# Fitting a minibinder to a bacterial glyoxalase superfamily protein

How can a small protein grip a surface where greasy side chains lie among polar and charged ones? Covering nonpolar groups is favourable, but every polar group that loses its water needs a new partner. That is the problem posed by this patch of strands and loops on the target, a bacterial member of the glyoxalase/bleomycin resistance protein/dioxygenase superfamily.

Target sequence: MQAHLRIARPVSDLSRVESMYCAALSLIVLAKFQDHQGFDGLMLGRSGMDYHFEFTQCREHPVAPTPTREDLLVFYAPDRVEWQSTCDRLAESGFVCVASLNPYWDVSGKTFEDHDGYRIVLQNSAWPS

Starting minibinder, 68 residues: RTLAEIAVAYSRDQQELMREAEFLGFSESEVLGEKIARVAFRPVDGGKPFKMEMFVPVDELEEWNASQ

The predicted pose of the binder on its target:
Amino acid sequence: MQAHLRIARPVSDLSRVESMYCAALSLIVLAKFQDHQGFDGLMLGRSGMDYHFEFTQCREHPVAPTPTREDLLVFYAPDRVEWQSTCDRLAESGFVCVASLNPYWDVSGKTFEDHDGYRIVLQNSAWPS
Amino acid sequence: RTLAEIAVAYSRDQQELMREAEFLGFSESEVLGEKIARVAFRPVDGGKPFKMEMFVPVDELEEWNASQ
């Protein structure tokens, strides 16, 4: 299957994830919606990418984010300069660099956690390597 | 994605729905280093309208307009 990926997540603060994820991953806002069947939403991405984020809040029944430390999004950035620059932006935008629960991810990468506990791993390697 | 590609994909799921795009103004994109047009419309889903805004780089909007 070849498909476009939507990463859909409930969040505690739509404006905060907008600023953090756009700065860290060089994304732009694609769309916003208000009260689509009780949900407010924000879509982040870029033209030509095979993925985008959709962050939501339910107005009447807020969904608390409860990711585990093993719920990961892994990005492979083989170029060392671009990898380091992205790590710097992740930290500067408000992600916290943490030790990964699975130490495998610390061998060639760094793990970053946002304020809702969602984790991004940035691997300095190609896939497949 | 262009505004036209987004509108076509959305319309396929809601062919009975009418929407009218409204230009809300420009903003600057630090990521792209160019203007972003804010475009609003009120799509309908399940018989209920909701507010949606799209953020379109000016180059993509101009291409869309030229293809109409």

Every structure and binding verdict here comes from computation rather than measurement. Each mutant carries substitutions in the binder and is compared with the current lead, meaning the best design so far. At first this is the starting design, which has no reliably modelled position on the target.

## K51->Q

Is K51->Q predicted to enhance binding to the target?

Result: No, it is predicted to reduce binding. Glutamine removes a positive charge from the binder's third strand. Neither design docks convincingly, so no contact explains the decline.

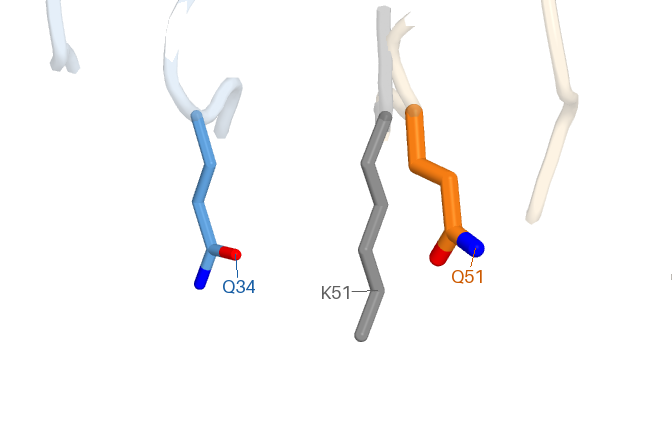
K51->Q with target Q34, showing the old side chain in gray, the new one in orange and the target residue in blue. The close-ups each come from a single predicted structure, whose polar contacts are dashed; the text counts only contacts that most of the models share.

## R19->L and E60->T

Is the pairing of R19->L and E60->T expected to be affinity-enhancing, affinity-reducing or affinity-neutral?

Result: Affinity-reducing, by prediction. The binder loses a positive charge from a loop and a negative one from its second helix. Its placement remains uncertain, and the two effects cannot be separated.

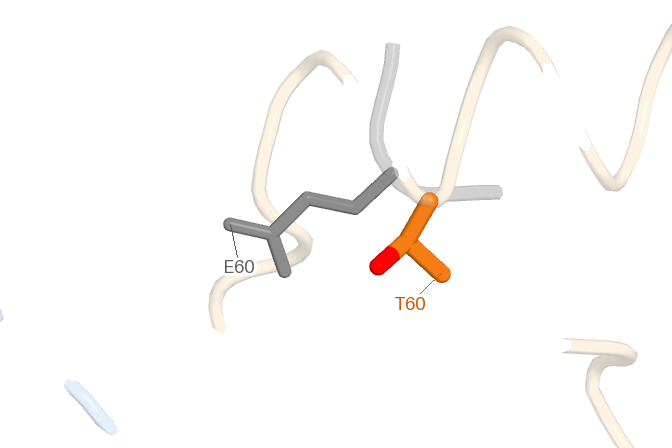
E60->T, with the old binder laid onto the new pose and no target residue near enough to draw.

## F50->N

Is predicted binding diminished in the F50->N mutant?

Result: Yes, it is modelled as diminished. A binder loop trades an aromatic ring for a small polar amide. Losing nonpolar surface may matter, but without a dependable complex that is conjecture.

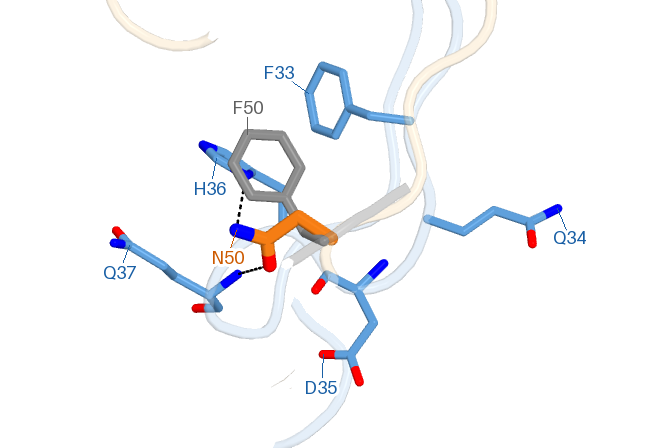
F50->N with target F33, Q34, D35, H36 and Q37.

## L32->V

Should the L32->V mutant be expected to bind worse than the current lead?

Result: Yes, it is expected to bind worse. Valine keeps this binder loop position nonpolar but shortens its reach. With neither design settled on the target, the cause stays open.

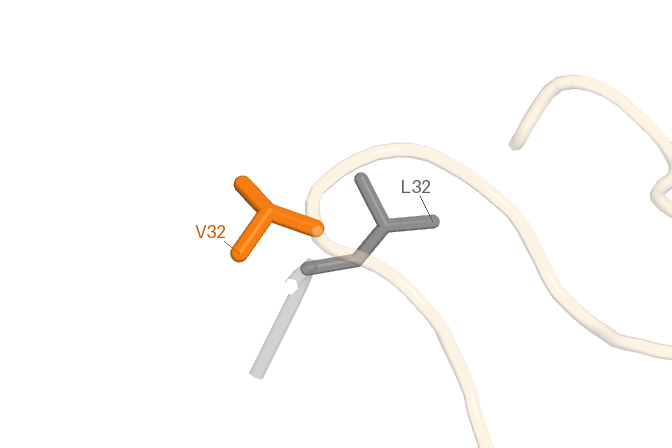
L32->V, with the old binder overlaid on the new pose and no target residue within drawing range.

## E53->A

Is E53->A a gain or a loss for predicted binding?

Result: Seemingly a loss. Alanine removes a charge from the binder's third strand and generally favours helices over sheets, but there are no trustworthy contacts to show whether either matters.

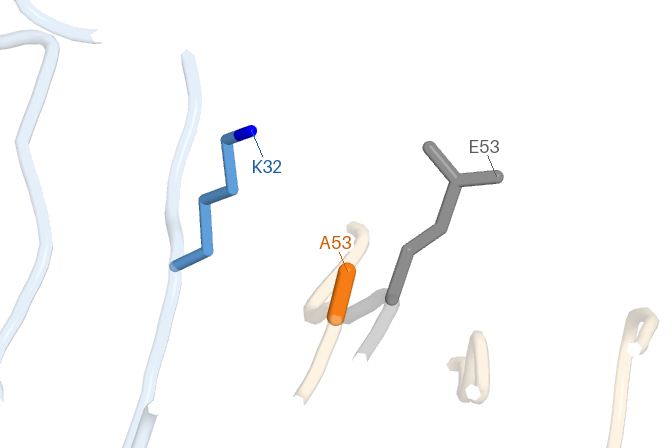
E53->A with target K32, the old binder laid onto the new pose.

## K51->H and E53->F

Do K51->H and E53->F together enhance modelled binding?

Result: No, they reduce it in the model. Rings replace two charged side chains on the binder's third strand, yet no clear binding arrangement emerges to interpret. The starting design remains the current lead.

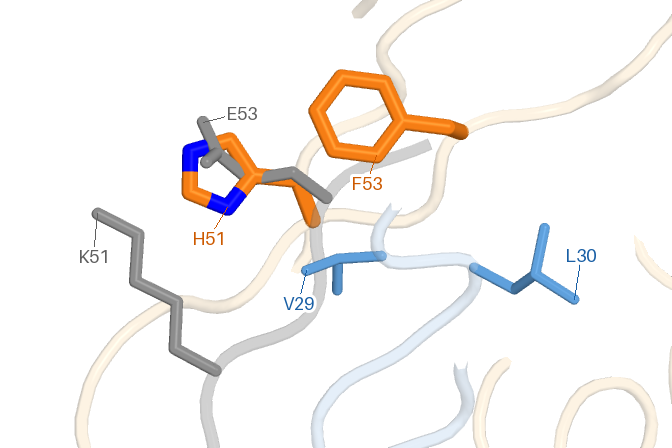
E53->F and K51->H with target V29 and L30, the old binder laid onto the new pose.

## M54->Y

How would you categorise M54->Y: enhancing, reducing or neutral for predicted affinity?

Result: Strongly affinity-enhancing, by prediction. The binder now takes up a well-defined position, with Y54 of its third strand resting against target A31. Tyrosine is flatter and stiffer than methionine and well suited to strands, so it plausibly steadies this segment while covering the small alanine side chain. This mutant becomes the current lead.

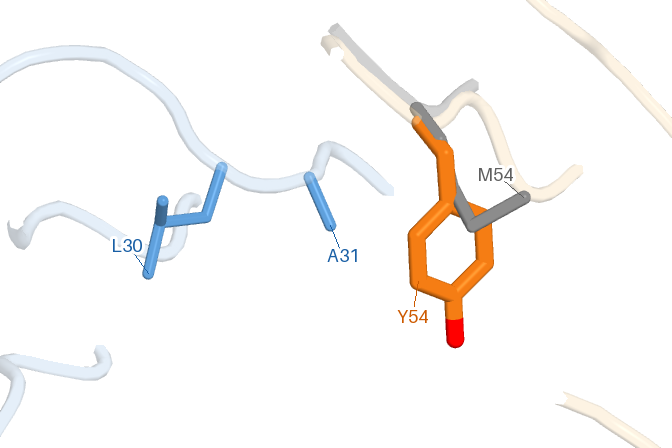
M54->Y with target L30 and A31.

## E60->D

Does E60->D diminish computed binding?

Result: No, computed binding is essentially unchanged. In the binder's second helix, both glutamate and the shorter aspartate form a hydrogen bond with target S47, suggesting that either length will serve. The current lead keeps E60.

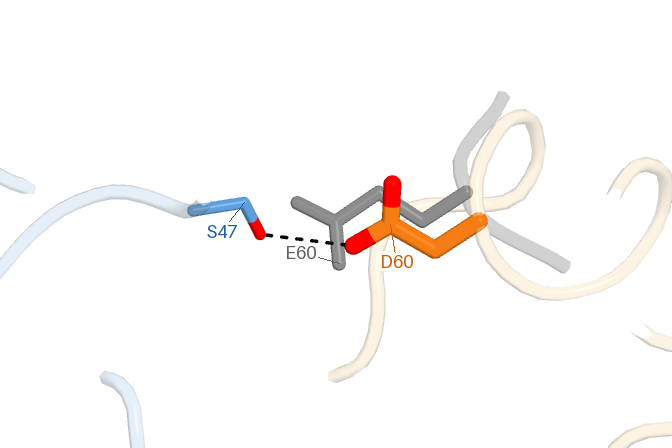
E60->D with target S47.

## E28->V

Should we expect the E28->V mutant to bind worse than the current lead?

Result: No, it is predicted to bind far better. Position 28, in the binder's first strand, makes no lasting target contact with either side chain, so direct contacts do not explain the gain. Nearby, binder L32 takes over from V31 against target S26. Valine favours strands and may help shape this region. The current lead now carries E28->V and M54->Y.

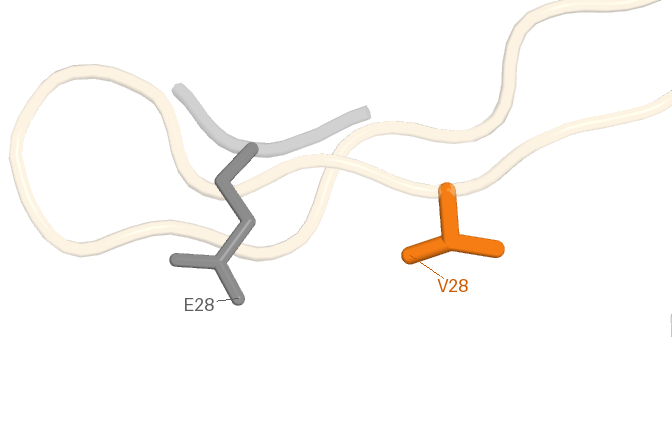
E28->V, with the old binder laid onto the new pose and no target residue close enough to show.

## V31->I and F50->N

Do V31->I and F50->N amount to a predicted gain or loss?

Result: Seemingly a large loss. Binder position 31, in the first strand, still lies against target I28. The loop changes more: binder F50 covers target F33 and H36, whereas N50 meets target D35 instead. Binder D45 loses its hydrogen bonds to target H36 and Q37, and binder K51 loses its packing against target Q34.

A new salt bridge from binder E34 to target R46 does not compensate. The missing ring is the likelier cause, since F50->N alone also sets back the starting design, but V31->I may contribute.

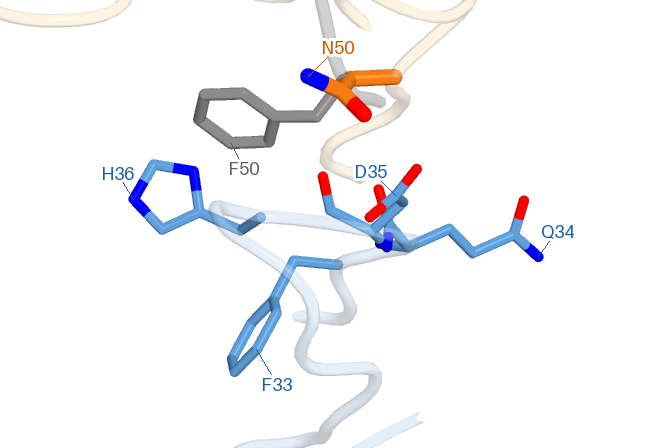
F50->N with target F33, Q34, D35 and H36.

## V56->I and E63->A

Does combining V56->I with E63->A enhance predicted binding?

Result: Yes, predicted binding is enhanced. Neither binder position holds a steady target contact before or after, so any explanation is indirect. Isoleucine might fill space beside the third strand, or alanine might stabilise the second helix. Neither can be credited alone, and both enter the current lead.

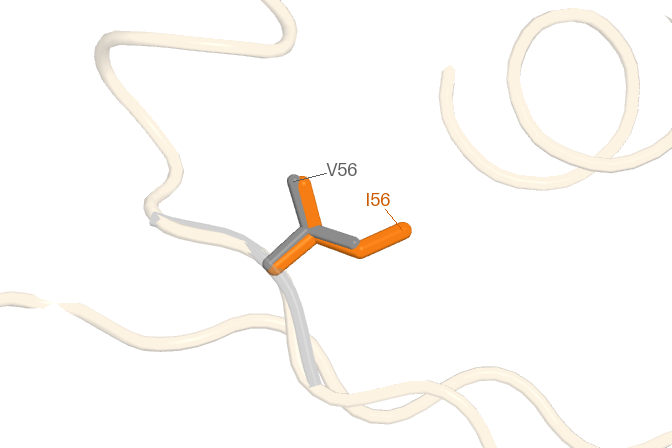
V56->I, with no target residue near enough to draw.

## L32->R

Which predicted category fits L32->R: affinity-enhancing, affinity-reducing or affinity-neutral?

Result: Affinity-neutral, as modelled. Binder L32 nestles against target S26 and I28. Arginine keeps the S26 contact, gives up I28 and forms a hydrogen bond to the backbone of target L27, but it also brings positive charge near target R46. Meanwhile, binder P57 replaces V31 against target I28. The gains and costs appear to cancel, and L32 stays.

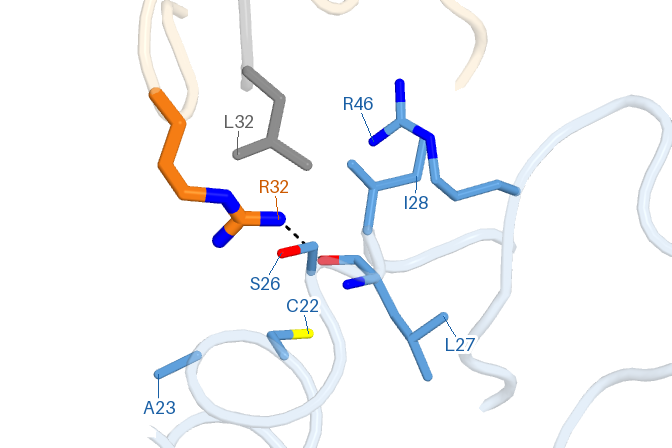
L32->R with target C22, A23, S26, L27, I28 and R46.

## M52->E

Is modelled binding diminished by M52->E?

Result: Yes, it is greatly diminished in the model. Binder M52, on the third strand, lies against the ring of target F33, and with glutamate there the binder can no longer be placed reliably. A carboxylate is costly to strip of water and gains little from a nonpolar ring, which probably explains the loss.

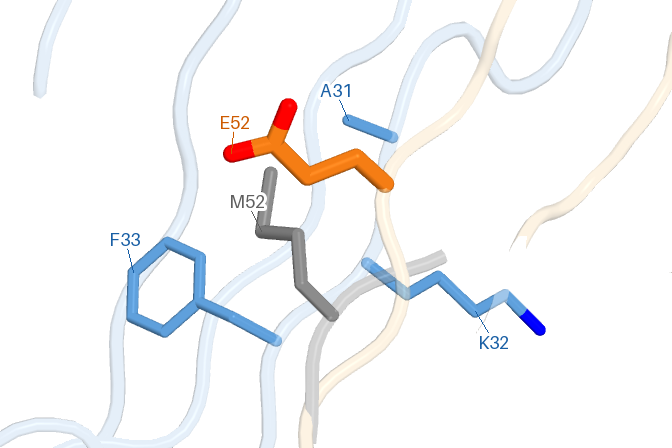
M52->E with target A31, K32 and F33, the mutant laid onto the earlier design's pose.

## K51->N and F55->L

Is a mutant with K51->N and F55->L expected to bind worse than the current lead?

Result: Yes, it is expected to bind far worse. Both positions lie on the binder's third strand. N51 preserves the packing and backbone hydrogen bond with target Q34. Binder F55 spans target V29, L30, A31 and K32, whereas leucine reaches only V29 and L30, keeping the backbone bond to L30. The smaller footprint is a plausible cause, though this pair cannot establish it.

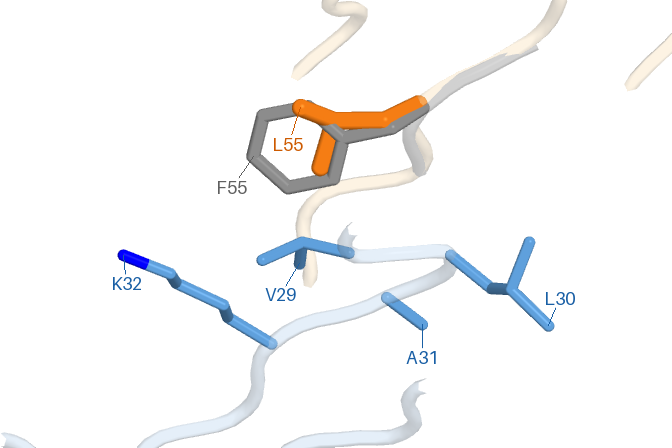
F55->L with target V29, L30, A31 and K32.

## P43->A and G46->D

Would you call P43->A with G46->D a gain or a loss for computed binding?

Result: Seemingly neither; the prediction is a wash. In this binder loop, position 43 has no persistent target contact either way, and D46 only grazes target Q37, where glycine has no steady partner. Binder F50 loses touch with target F33, with no evident net cost. Neither substitution is carried forward.

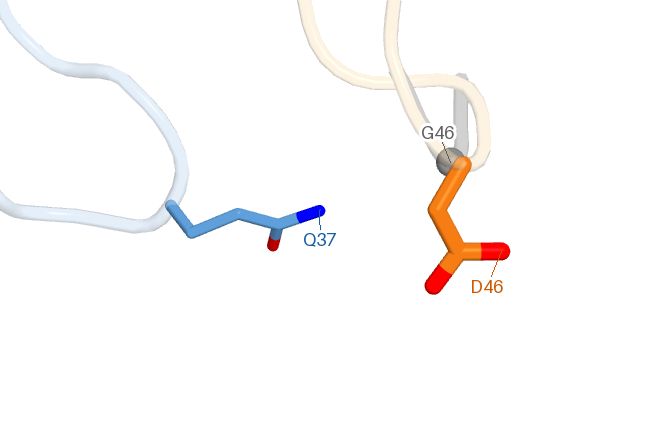
G46->D with target Q37.

## E53->D and F55->V

Are E53->D and F55->V together predicted to enhance binding?

Result: No, they sharply reduce predicted binding. The backbone hydrogen bonds survive, from binder position 53 to target K32 and from 55 to target L30. Valine, however, covers only L30, abandoning target V29, A31 and K32. Backbone pairing seems insufficient without side-chain coverage, although aspartate, a poor strand former, may share the blame.

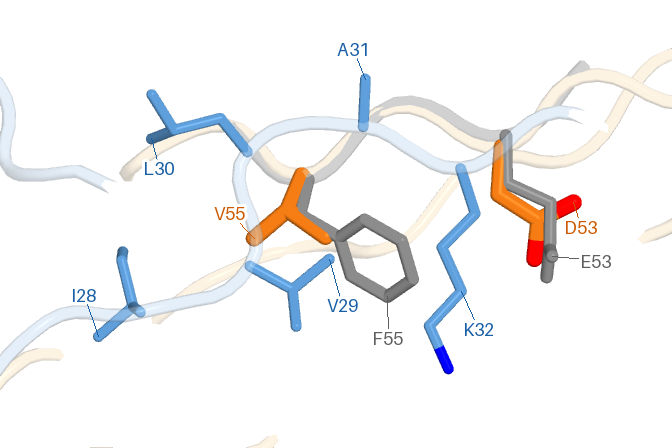
F55->V and E53->D with target I28, V29, L30, A31 and K32.

## F55->L

Is predicted binding diminished by F55->L alone?

Result: Yes, predicted binding is greatly diminished. Leucine again keeps the backbone bond to target L30 and the packing against target V29 and L30, while losing A31 and K32. This substitution is therefore enough for a large loss without K51->N. Nonpolar character alone apparently cannot replace the breadth of the phenylalanine ring.

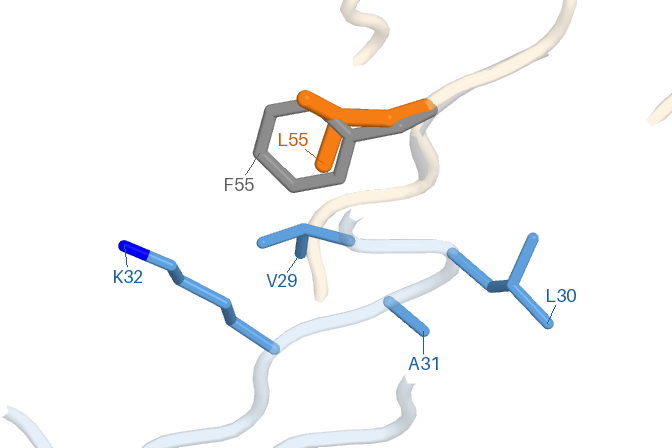
The single substitution F55->L with target V29, L30, A31 and K32.

## D45->F and F55->K

Should D45->F with F55->K be expected to bind worse than the current lead?

Result: Yes, far worse by prediction. The mutant has no dependable placement on the target. In the current lead, the binder's loop residue D45 rests on target H36 and forms hydrogen bonds with it and target Q37, bonds that a phenylalanine side chain cannot make. Lysine at binder position 55 puts a flexible, charged chain where a ring covers a largely nonpolar patch. Either change could be damaging, and neither is kept.

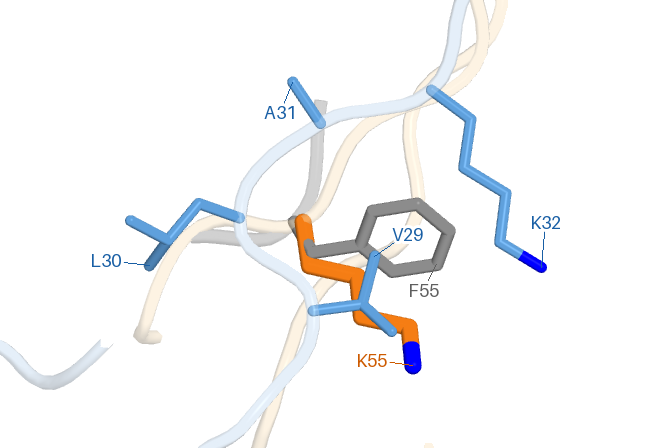
F55->K with target V29, L30, A31 and K32, the mutant laid onto the earlier design's pose.

## The overall lead

The best design carries E28->V, M54->Y, V56->I and E63->A. It is predicted to bind far better than the starting design, and its interface is modelled with confidence.

Final sequence: RTLAEIAVAYSRDQQELMREAEFLGFSVSEVLGEKIARVAFRPVDGGKPFKMEYFIPVDELEAWNASQ

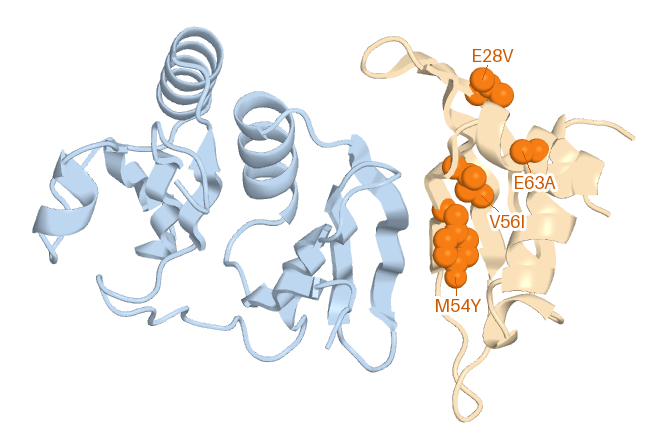
The whole final complex, with the target pale blue, the binder pale orange and side chains that differ from the start as orange spheres.

## What this target wants from a binder

The predictions favour a binder strand paired with the target's own, with backbone hydrogen bonds from binder K51, E53 and F55 to target Q34, K32 and L30, respectively. Along that strand they favour large side chains with nonpolar surface: phenylalanine at 55 across target V29 to K32, tyrosine at 54 over target A31, and methionine at 52 against target F33.

On one flank, the preferred design sets an aromatic ring at binder position 50 against target F33 and H36, and a hydrogen-bonding aspartate at 45 beside target H36 and Q37. On the other, binder V31 and L32 cover target I28, though arginine is tolerated at 32. Away from direct contact, the predictions favour valine at binder position 28 and the combination of I56 and A63, perhaps because they support the fold.

The changes to avoid, by these predictions, are a smaller aliphatic side chain at binder position 55, a negative charge at 52 and a small polar residue at 50. Keeping the backbone hydrogen bonds does not appear to make up for lost side-chain packing.